# A minibinder interface on a Herbiconiux winged helix-turn-helix protein

A leucine on a target helix, flanked by a phenylalanine and an aspartate, marks the site where a 91-residue minibinder is modelled to dock. The target is a winged helix-turn-helix DNA-binding protein from Herbiconiux, or possibly one domain of it.

Target sequence: MTPELLALPAVQRALLSRSQRELADLHLRRDILRLDDEGLSQRTIAELVGLSQPEVSRRLKRRRLASFEESPREIILHRAVGDCTSEQMMQRLLAMRMTSSPPSADAAHDGAVSSSGNAAQLGQAFLDGLLTEKEYDQLRGQVKTVATGHS

Starting binder: NDDEEEAAEIQRRGEELFSAIAFIARVLIAIVKPTSRKAQVLKELAEYILNETLALDPNNINEDDKYYLERLYEMAQELAGKVIAYLKAQQ

Computed backbone of the complex, before any changes:
């Protein structure tokens, strides 16, 4: 993505729309899991949320990968859609110290709670234009320090 | 019986995913030179995907491992697209 493209208002609106959709999709995934917990059939869930039954089935099969805890990606998306300021986003990301003591080892596969998974989410956000280079570099320093535990 | 057949299919599919992900990630690591911040991040993500894949035992893949491999495969495919776009921009 070139700086010239990022300056175009139409490109900025498209990136906003993409971020709004992704954030809604993340929350919808959590809602689908909750509806399944309530005992609704996959067909009923699909009708309610406006998705195909195969898409609902896929999300339910990947239940283990879903996180109900706020992830770095979700915090960054909130800033992208205007739900918080850059300062609020950075404060939350820099203060992010997740207790990684889940009841099972399977929770460790959710990149939202591991330092290596957090670094990957930050890198993906940077490549998507959701973080500036300065923001990414500041956050990368925090993650690398925690992950290495030494100098 | 049905449980043994399901476990064998999970193992077969998991081995398929494991091999594909590792191949893609190794190719991406090899072709990306870390000459810019974007290139560094692209390479680091490919390394992350490879390391996460190699942390699993390809000879003992349970259903949770298979779903994780499916996630890693989606990430590898997306990253490959980003690498291709980046390399085209360097021409």
């Amino acid at each position: 993505m070139t700086p010239e493209l990022l300056a175009l208002p139409a490109v900025q609106r498209a990136l906003l729309s993409r971020s709004q959709r992704e954030l809604a999709d993340l929350h919808l995934r959590r809602d689908i899991l909750r509806l399944d917990d309530e005992g609704l059939s996959q067909r009923t869930i699909a009708e309610l949320v406006g998705l195909s039954q195969p898409e609902v089935s896929r999300r339910l099969k990947r239940r283990r990968l879903a996180s109900f805890e706020e992830s770095p990606r979700e915090i960054i998306l909130h800033r992208a859609v205007g739900d918080c300021t850059s300062e609020q986003m950075m404060q939350r990301l820099l203060a992010m110290r997740m207790t990684s003591s889940p009841p099972s080892a399977d929770a460790a596969h959710d990149g939202a709670v591991s330092s290596s998974g957090n670094a990957a989410q930050l890198g993906q956000a940077f490549l998507d234009g959701l973080l500036t280079e300065k923001e990414y570099d500041q956050l990368r320093g925090q993650v690398k320090t925690v992950a290495t535990g030494h100098s | 019986n049905d449980d043994e057949e399901e476990a064998a299919e999970i193992q077969r599919r998991g081995e398929e995913l494991f091999s594909a992900i590792a191949f893609i990630a190794r190719v991406l690591i090899a072709i990306v030179k870390p000459t810019s911040r974007k290139a560094q991040v692209l390479k680091e993500l490919a390394e992350y995907i490879l390391n996460e894949t190699l942390a699993l035992d390809p000879n003992n893949i349970n259903e949770d491992d298979k779903y994780y491999l499916e996630r890693l495969y989606e990430m590898a495919q997306e990253l490959a697209g980003k690498v291709i776009a980046y390399l085209k921009a360097q021409q």

Nothing here has been measured: all structures and effects on binding are a model's predictions.

Initially, binder helix 2 lies across that leucine, L127, and forms salt bridges with target D137 and R140. Binder helix 3 pairs with target R64 and D128. Each trial mutates the current lead, the best design so far, and is compared with it. All mutations are in the binder.

## The surface around target L127

Trial 1 combines V41→T and Y67→F, and predicted affinity increases. On helix 2, threonine keeps valine's packing against target G123, F126, L127 and Y136, while its hydroxyl adds a hydrogen bond to Y136. On helix 3, Y67 only grazes target L65, whereas F67 rests against target R58, K61 and R62, whose long aliphatic stems can accommodate a ring. Either mutation could be responsible, and both are carried forward.

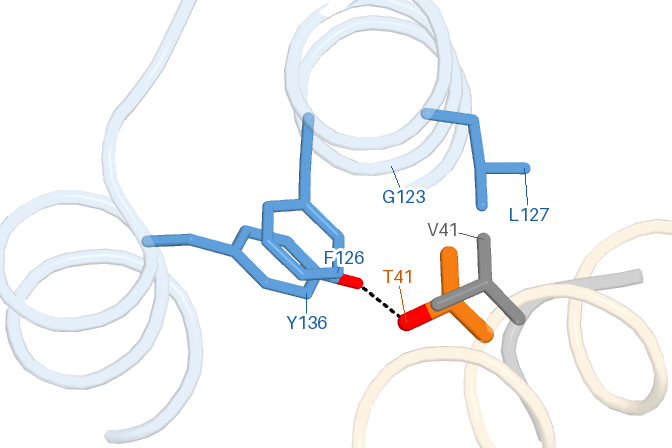
V41→T beside target G123, F126, L127 and Y136, with the old side chain gray, the new one orange and target residues blue. The close-ups each come from a single predicted structure, whose polar contacts are dashed; only those that persist from model to model count as bonds in the text.

In trial 2, Y48→H with K82→N decreases predicted affinity. The smaller histidine retains target S116 and A120 but loses G117. Asparagine gives up lysine's packing on target L127 and its salt bridge to D128, scarcely reaching Q124. Both losses plausibly contribute, and the current lead stands.

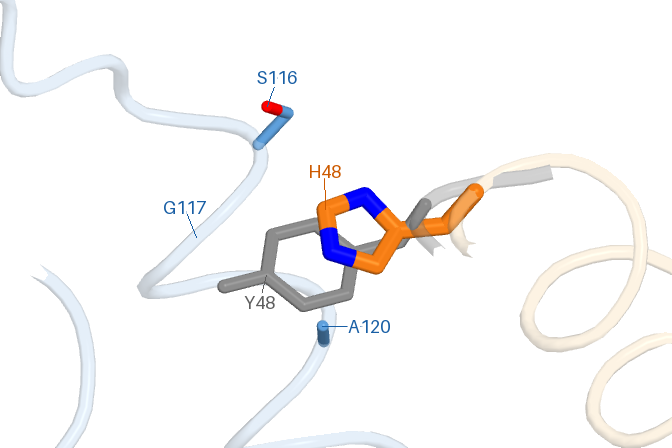
Y48→H with target S116, G117 and A120.

Trial 3 introduces K38→R, L42→A and E63→Q, leaving predicted affinity essentially unchanged. Arginine keeps lysine's contact with target L127, hydrogen-bonds to its backbone and reaches F126. Alanine, however, largely withdraws from L127, and glutamine loses the salt bridge to target K61. Gains and losses may cancel, and none of the mutations is kept.

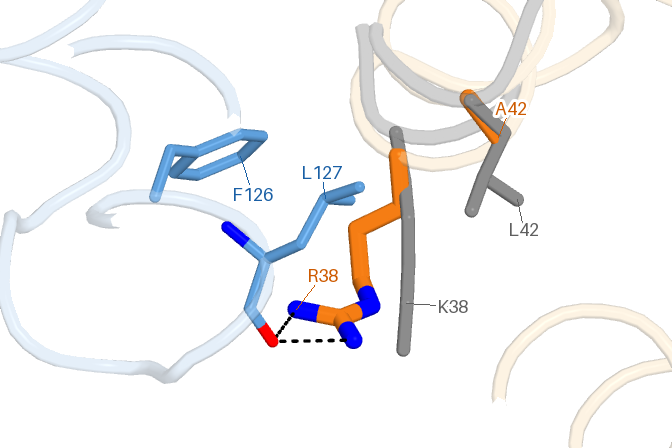
K38→R and L42→A near target F126 and L127.

With R37→K, K38→M and F67→W in trial 4, predicted affinity decreases sharply. K37 pairs with target E133 and D137 but lacks arginine's packing against F126 and R140. Methionine preserves the contact with target L127, while tryptophan keeps only R62 of phenylalanine's target partners. Reduced packing on both helices may outweigh the added salt bridge.

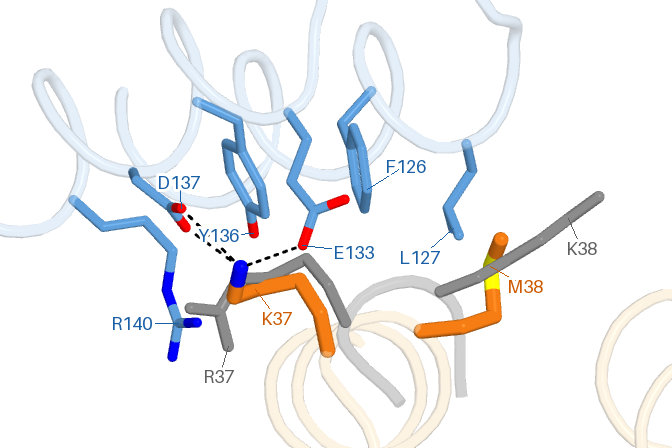
R37→K and K38→M with target F126, L127, E133, Y136, D137 and R140.

Trial 5 pairs L45→F with F67→W, and predicted affinity decreases. F45 meets target A120 and Q124 just as leucine does, W67 again loses target R58 and K61, and the binder shifts position. The bulky indole seems a poor fit, although it is never tested alone.

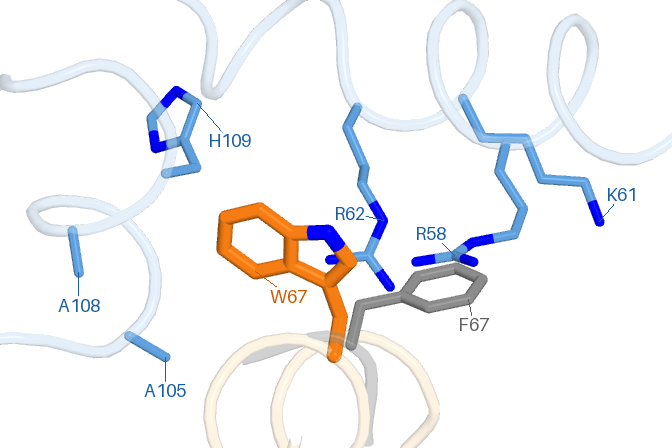
F67→W among target R58, K61, R62, A105, A108 and H109.

## Helix 2, from target S116 to R140

E44→I and Y48→E, in trial 6, bring a large decrease in predicted affinity. The variant cannot be docked reliably, so its contacts are unknown. Isoleucine cannot reproduce the salt bridge to target R140, and glutamate puts a charge where a ring covered the small target residues S116, G117 and A120.

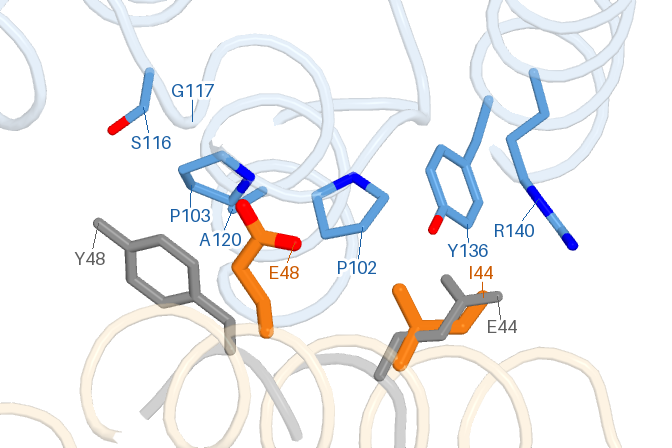
Y48→E and E44→I with target residues including S116, G117, A120 and R140.

Trial 7 makes T41→W and Y48→T, and predicted affinity decreases steeply. Again no dependable binding geometry emerges. Tryptophan is probably too large for threonine's place among target G123, F126, L127 and Y136, while T48 may be too short to cover tyrosine's patch.

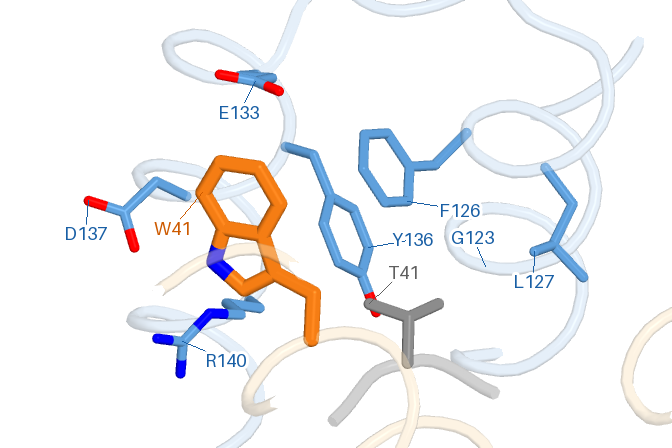
T41→W with target residues including G123, F126, L127 and Y136.

In trial 8, R37→Y plus Y48→L greatly decreases predicted affinity and leaves the binder's placement uncertain. Y37 lacks the charge that pairs arginine with target D137, and leucine lacks the flat face that lay over target G117. Either could explain the decline.

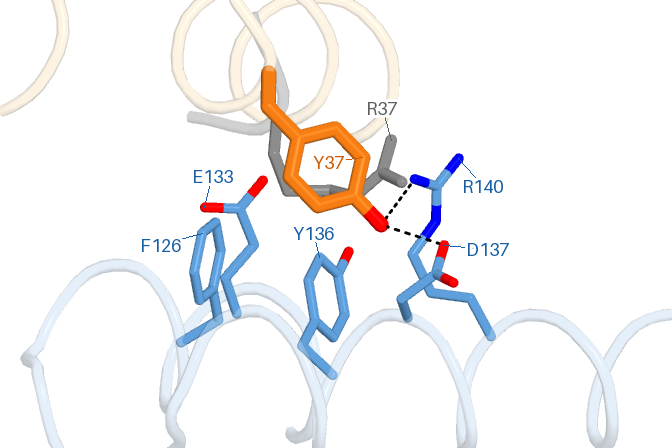
R37→Y beside target F126, E133, Y136, D137 and R140.

Trial 9 applies R37→S, E44→K and E63→D, with a large decrease in predicted affinity. Serine hydrogen-bonds to target E133 but forfeits arginine's broad packing and its bridge to D137. K44 loses the pairing with target R140 and has no lasting partner. D63 moves its salt bridge from target K61 to R62, and binder Q40 gains a hydrogen bond to target R140, apparently too little compensation.

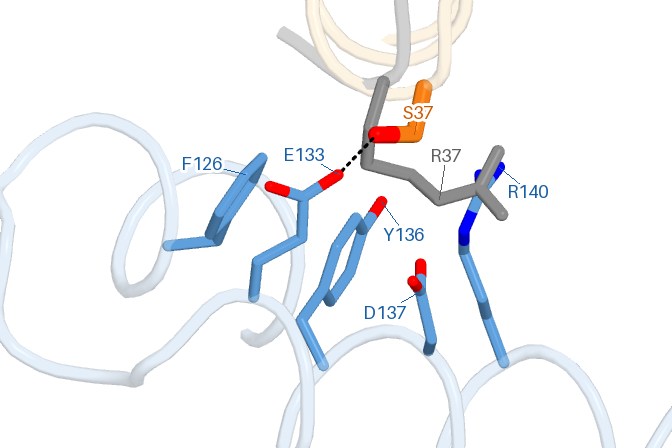
R37→S with target F126, E133, Y136, D137 and R140.

## The rim near target R140, K61 and R62

Trial 10 brings together K38→R, Q40→E and R71→D, and predicted affinity increases. R38 adds a hydrogen bond to the backbone of target L127. Q40 and R71 only skim target R140 and R62, respectively, whereas their acidic replacements form salt bridges with those arginines. Charge complementarity is a likely explanation, though no mutation is isolated. All three enter the current lead.

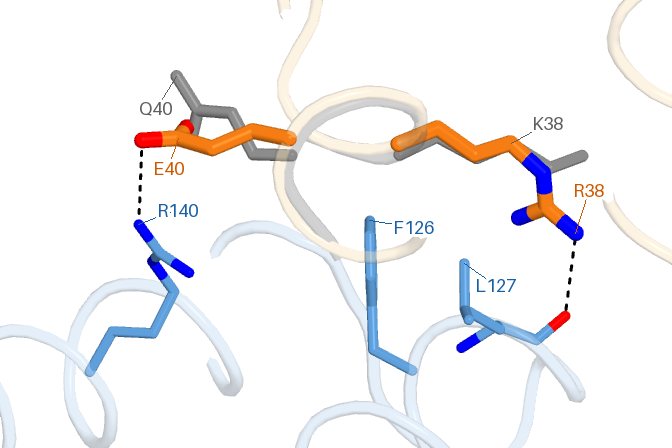
K38→R and Q40→E near target F126, L127 and R140.

F18→Y and E63→L follow in trial 11 and increase predicted affinity. Position 18, on helix 1, has no persistent target contact with either side chain. E63 by now only brushes target K61, and leucine finds no stable partner. Binder Y68 newly packs against target L65, but the mutated residues' own contacts do not explain the gain. Both mutations are retained.

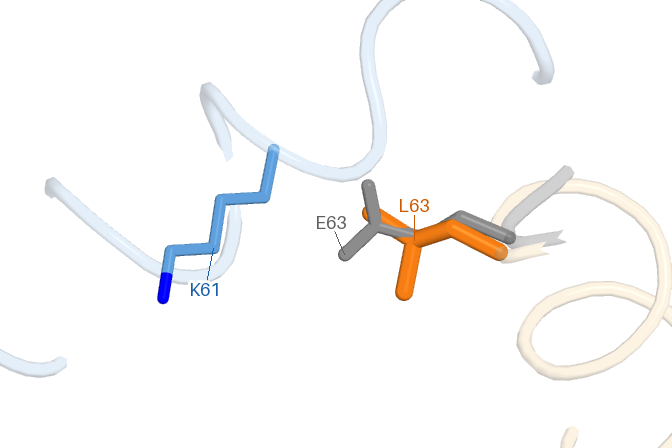
E63→L near target K61.

## The loop and the flanks of helix 2

Trial 12 tests L56→I and D57→Q, and predicted affinity holds about level. In this loop, isoleucine loses leucine's contact with target H109, while position 57 engages the target neither before nor after. The lost contact appears to matter little, and the current lead remains.

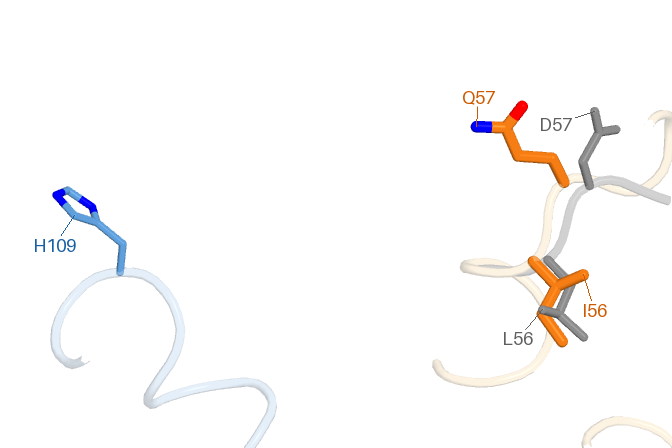
L56→I and D57→Q near target H109.

After R38→V and E44→Y in trial 13, predicted affinity is about the same. Valine exchanges the contacts with target L127 for packing on F126, and tyrosine trades the bridge to target R140 for contact with A119. Binder E40, which also pairs with R140, may make E44 dispensable. Neither mutation is adopted.

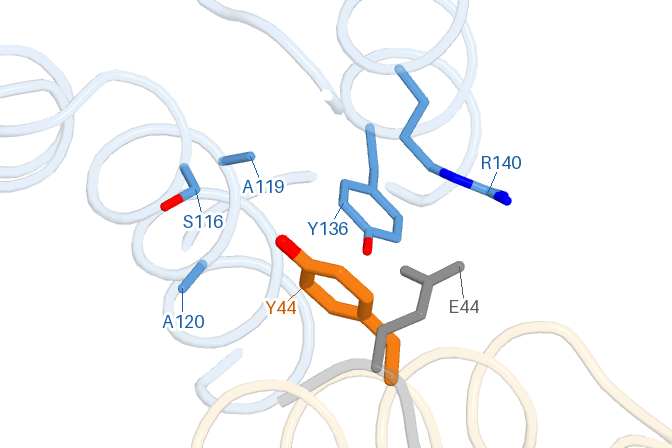
E44→Y with target S116, A119, A120, Y136 and R140.

## Aromatic and charged positions on helices 2 and 3

Trial 14 combines Y68→E with E78→N, and predicted affinity decreases greatly. E68 contacts target R62 instead of L65. N78 removes a negative charge near target D128 and hydrogen-bonds to Q124, which looks favorable locally. Yet the binder shifts, and its R37, D64 and F67 lose packing against target R140, R64 and K61, respectively. Y68 may help hold the orientation.

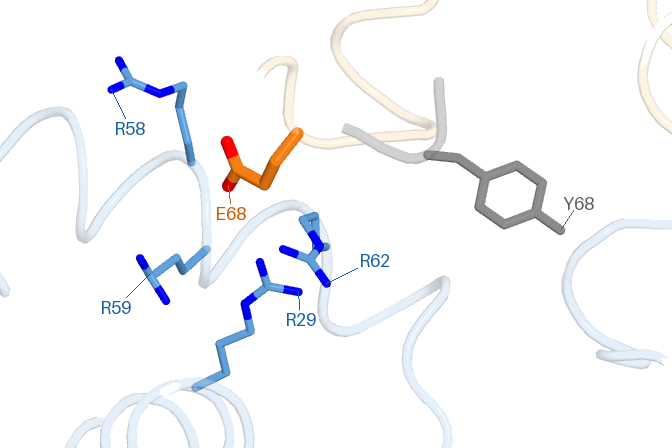
Y68→E with target R29, R58, R59 and R62, the old binder superposed on the new pose.

In trial 15, R37→Y, E40→F and D71→K produce a steep decrease in predicted affinity. No trustworthy arrangement of the complex results. The replaced residues form salt bridges with target D137, R140 and R62, respectively. Their substitutes cannot, and K71 could repel R62.

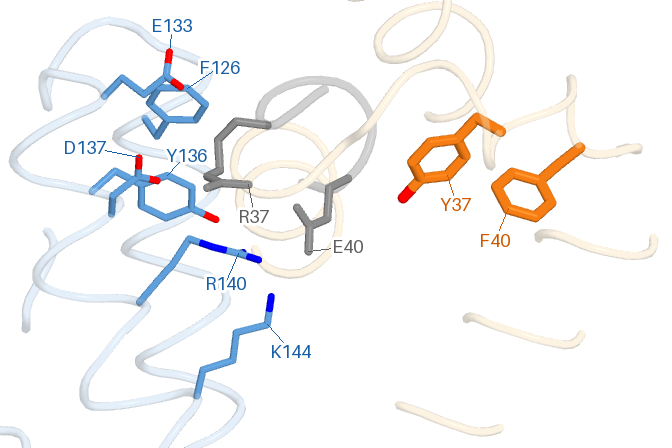
R37→Y and E40→F with target F126, E133, Y136, D137, R140 and K144, the variant superposed on the earlier design's pose.

Trial 16 makes F67→Y and L79→R, which decrease predicted affinity. Tyrosine retains target K61 and R62 but loses L65, which F67 reaches in the current lead. Where L79 hardly meets target L127, arginine packs against it and pairs with D128, but binder K82 loses its own L127 contact. R79 may compete with K82, or the added hydroxyl may unsettle the ring.

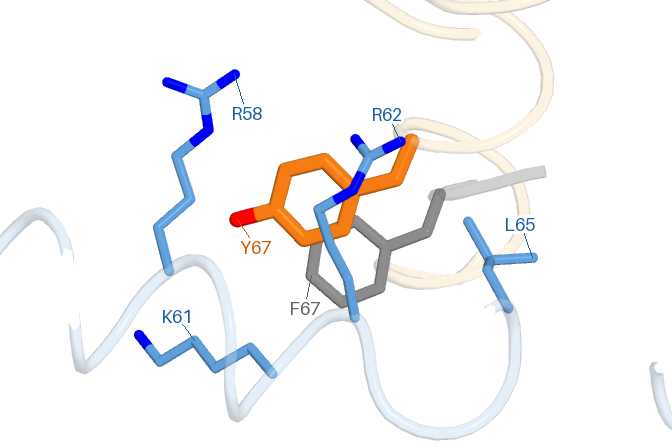
F67→Y beside target R58, K61, R62 and L65.

## The complete interface

The best design is the product of trial 11, with predicted affinity far above the start and a confidently modelled interface. It carries F18→Y, K38→R, Q40→E, V41→T, E63→L, Y67→F and R71→D.

Final binder: NDDEEEAAEIQRRGEELYSAIAFIARVLIAIVKPTSRRAETLKELAEYILNETLALDPNNINLDDKFYLEDLYEMAQELAGKVIAYLKAQQ

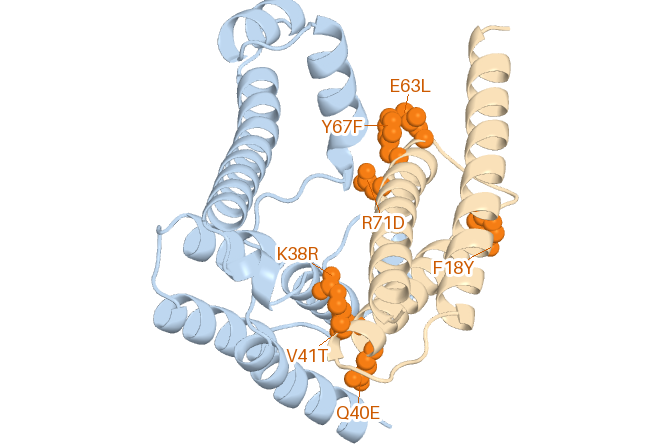
The final complex, with the target pale blue, the binder pale orange and side chains that differ from the start as orange spheres.

Because mutations always come in groups, preferences at single positions are inferences. On binder helix 2, the predictions favor arginine at 37 to pack broadly and pair with target D137, a small hydrogen-bonding side chain at 41 beside target Y136, and tyrosine at 48 over target S116, G117 and A120. Binder R38, L42 and K82 gather around target L127. On helix 3, they favor phenylalanine at 67 and tyrosine at 68 against the target's K61–L65 stretch. Acids at binder 40 and 71 complement target R140 and R62, while positions 38, 44, 56 and 57 appear more tolerant in the final design.

The predictions disfavor designs that replace binder R37 or Y48, put tryptophan at 41, enlarge the ring at 67, exchange Y68 for an acid, or turn the acids facing the target's arginines into lysines.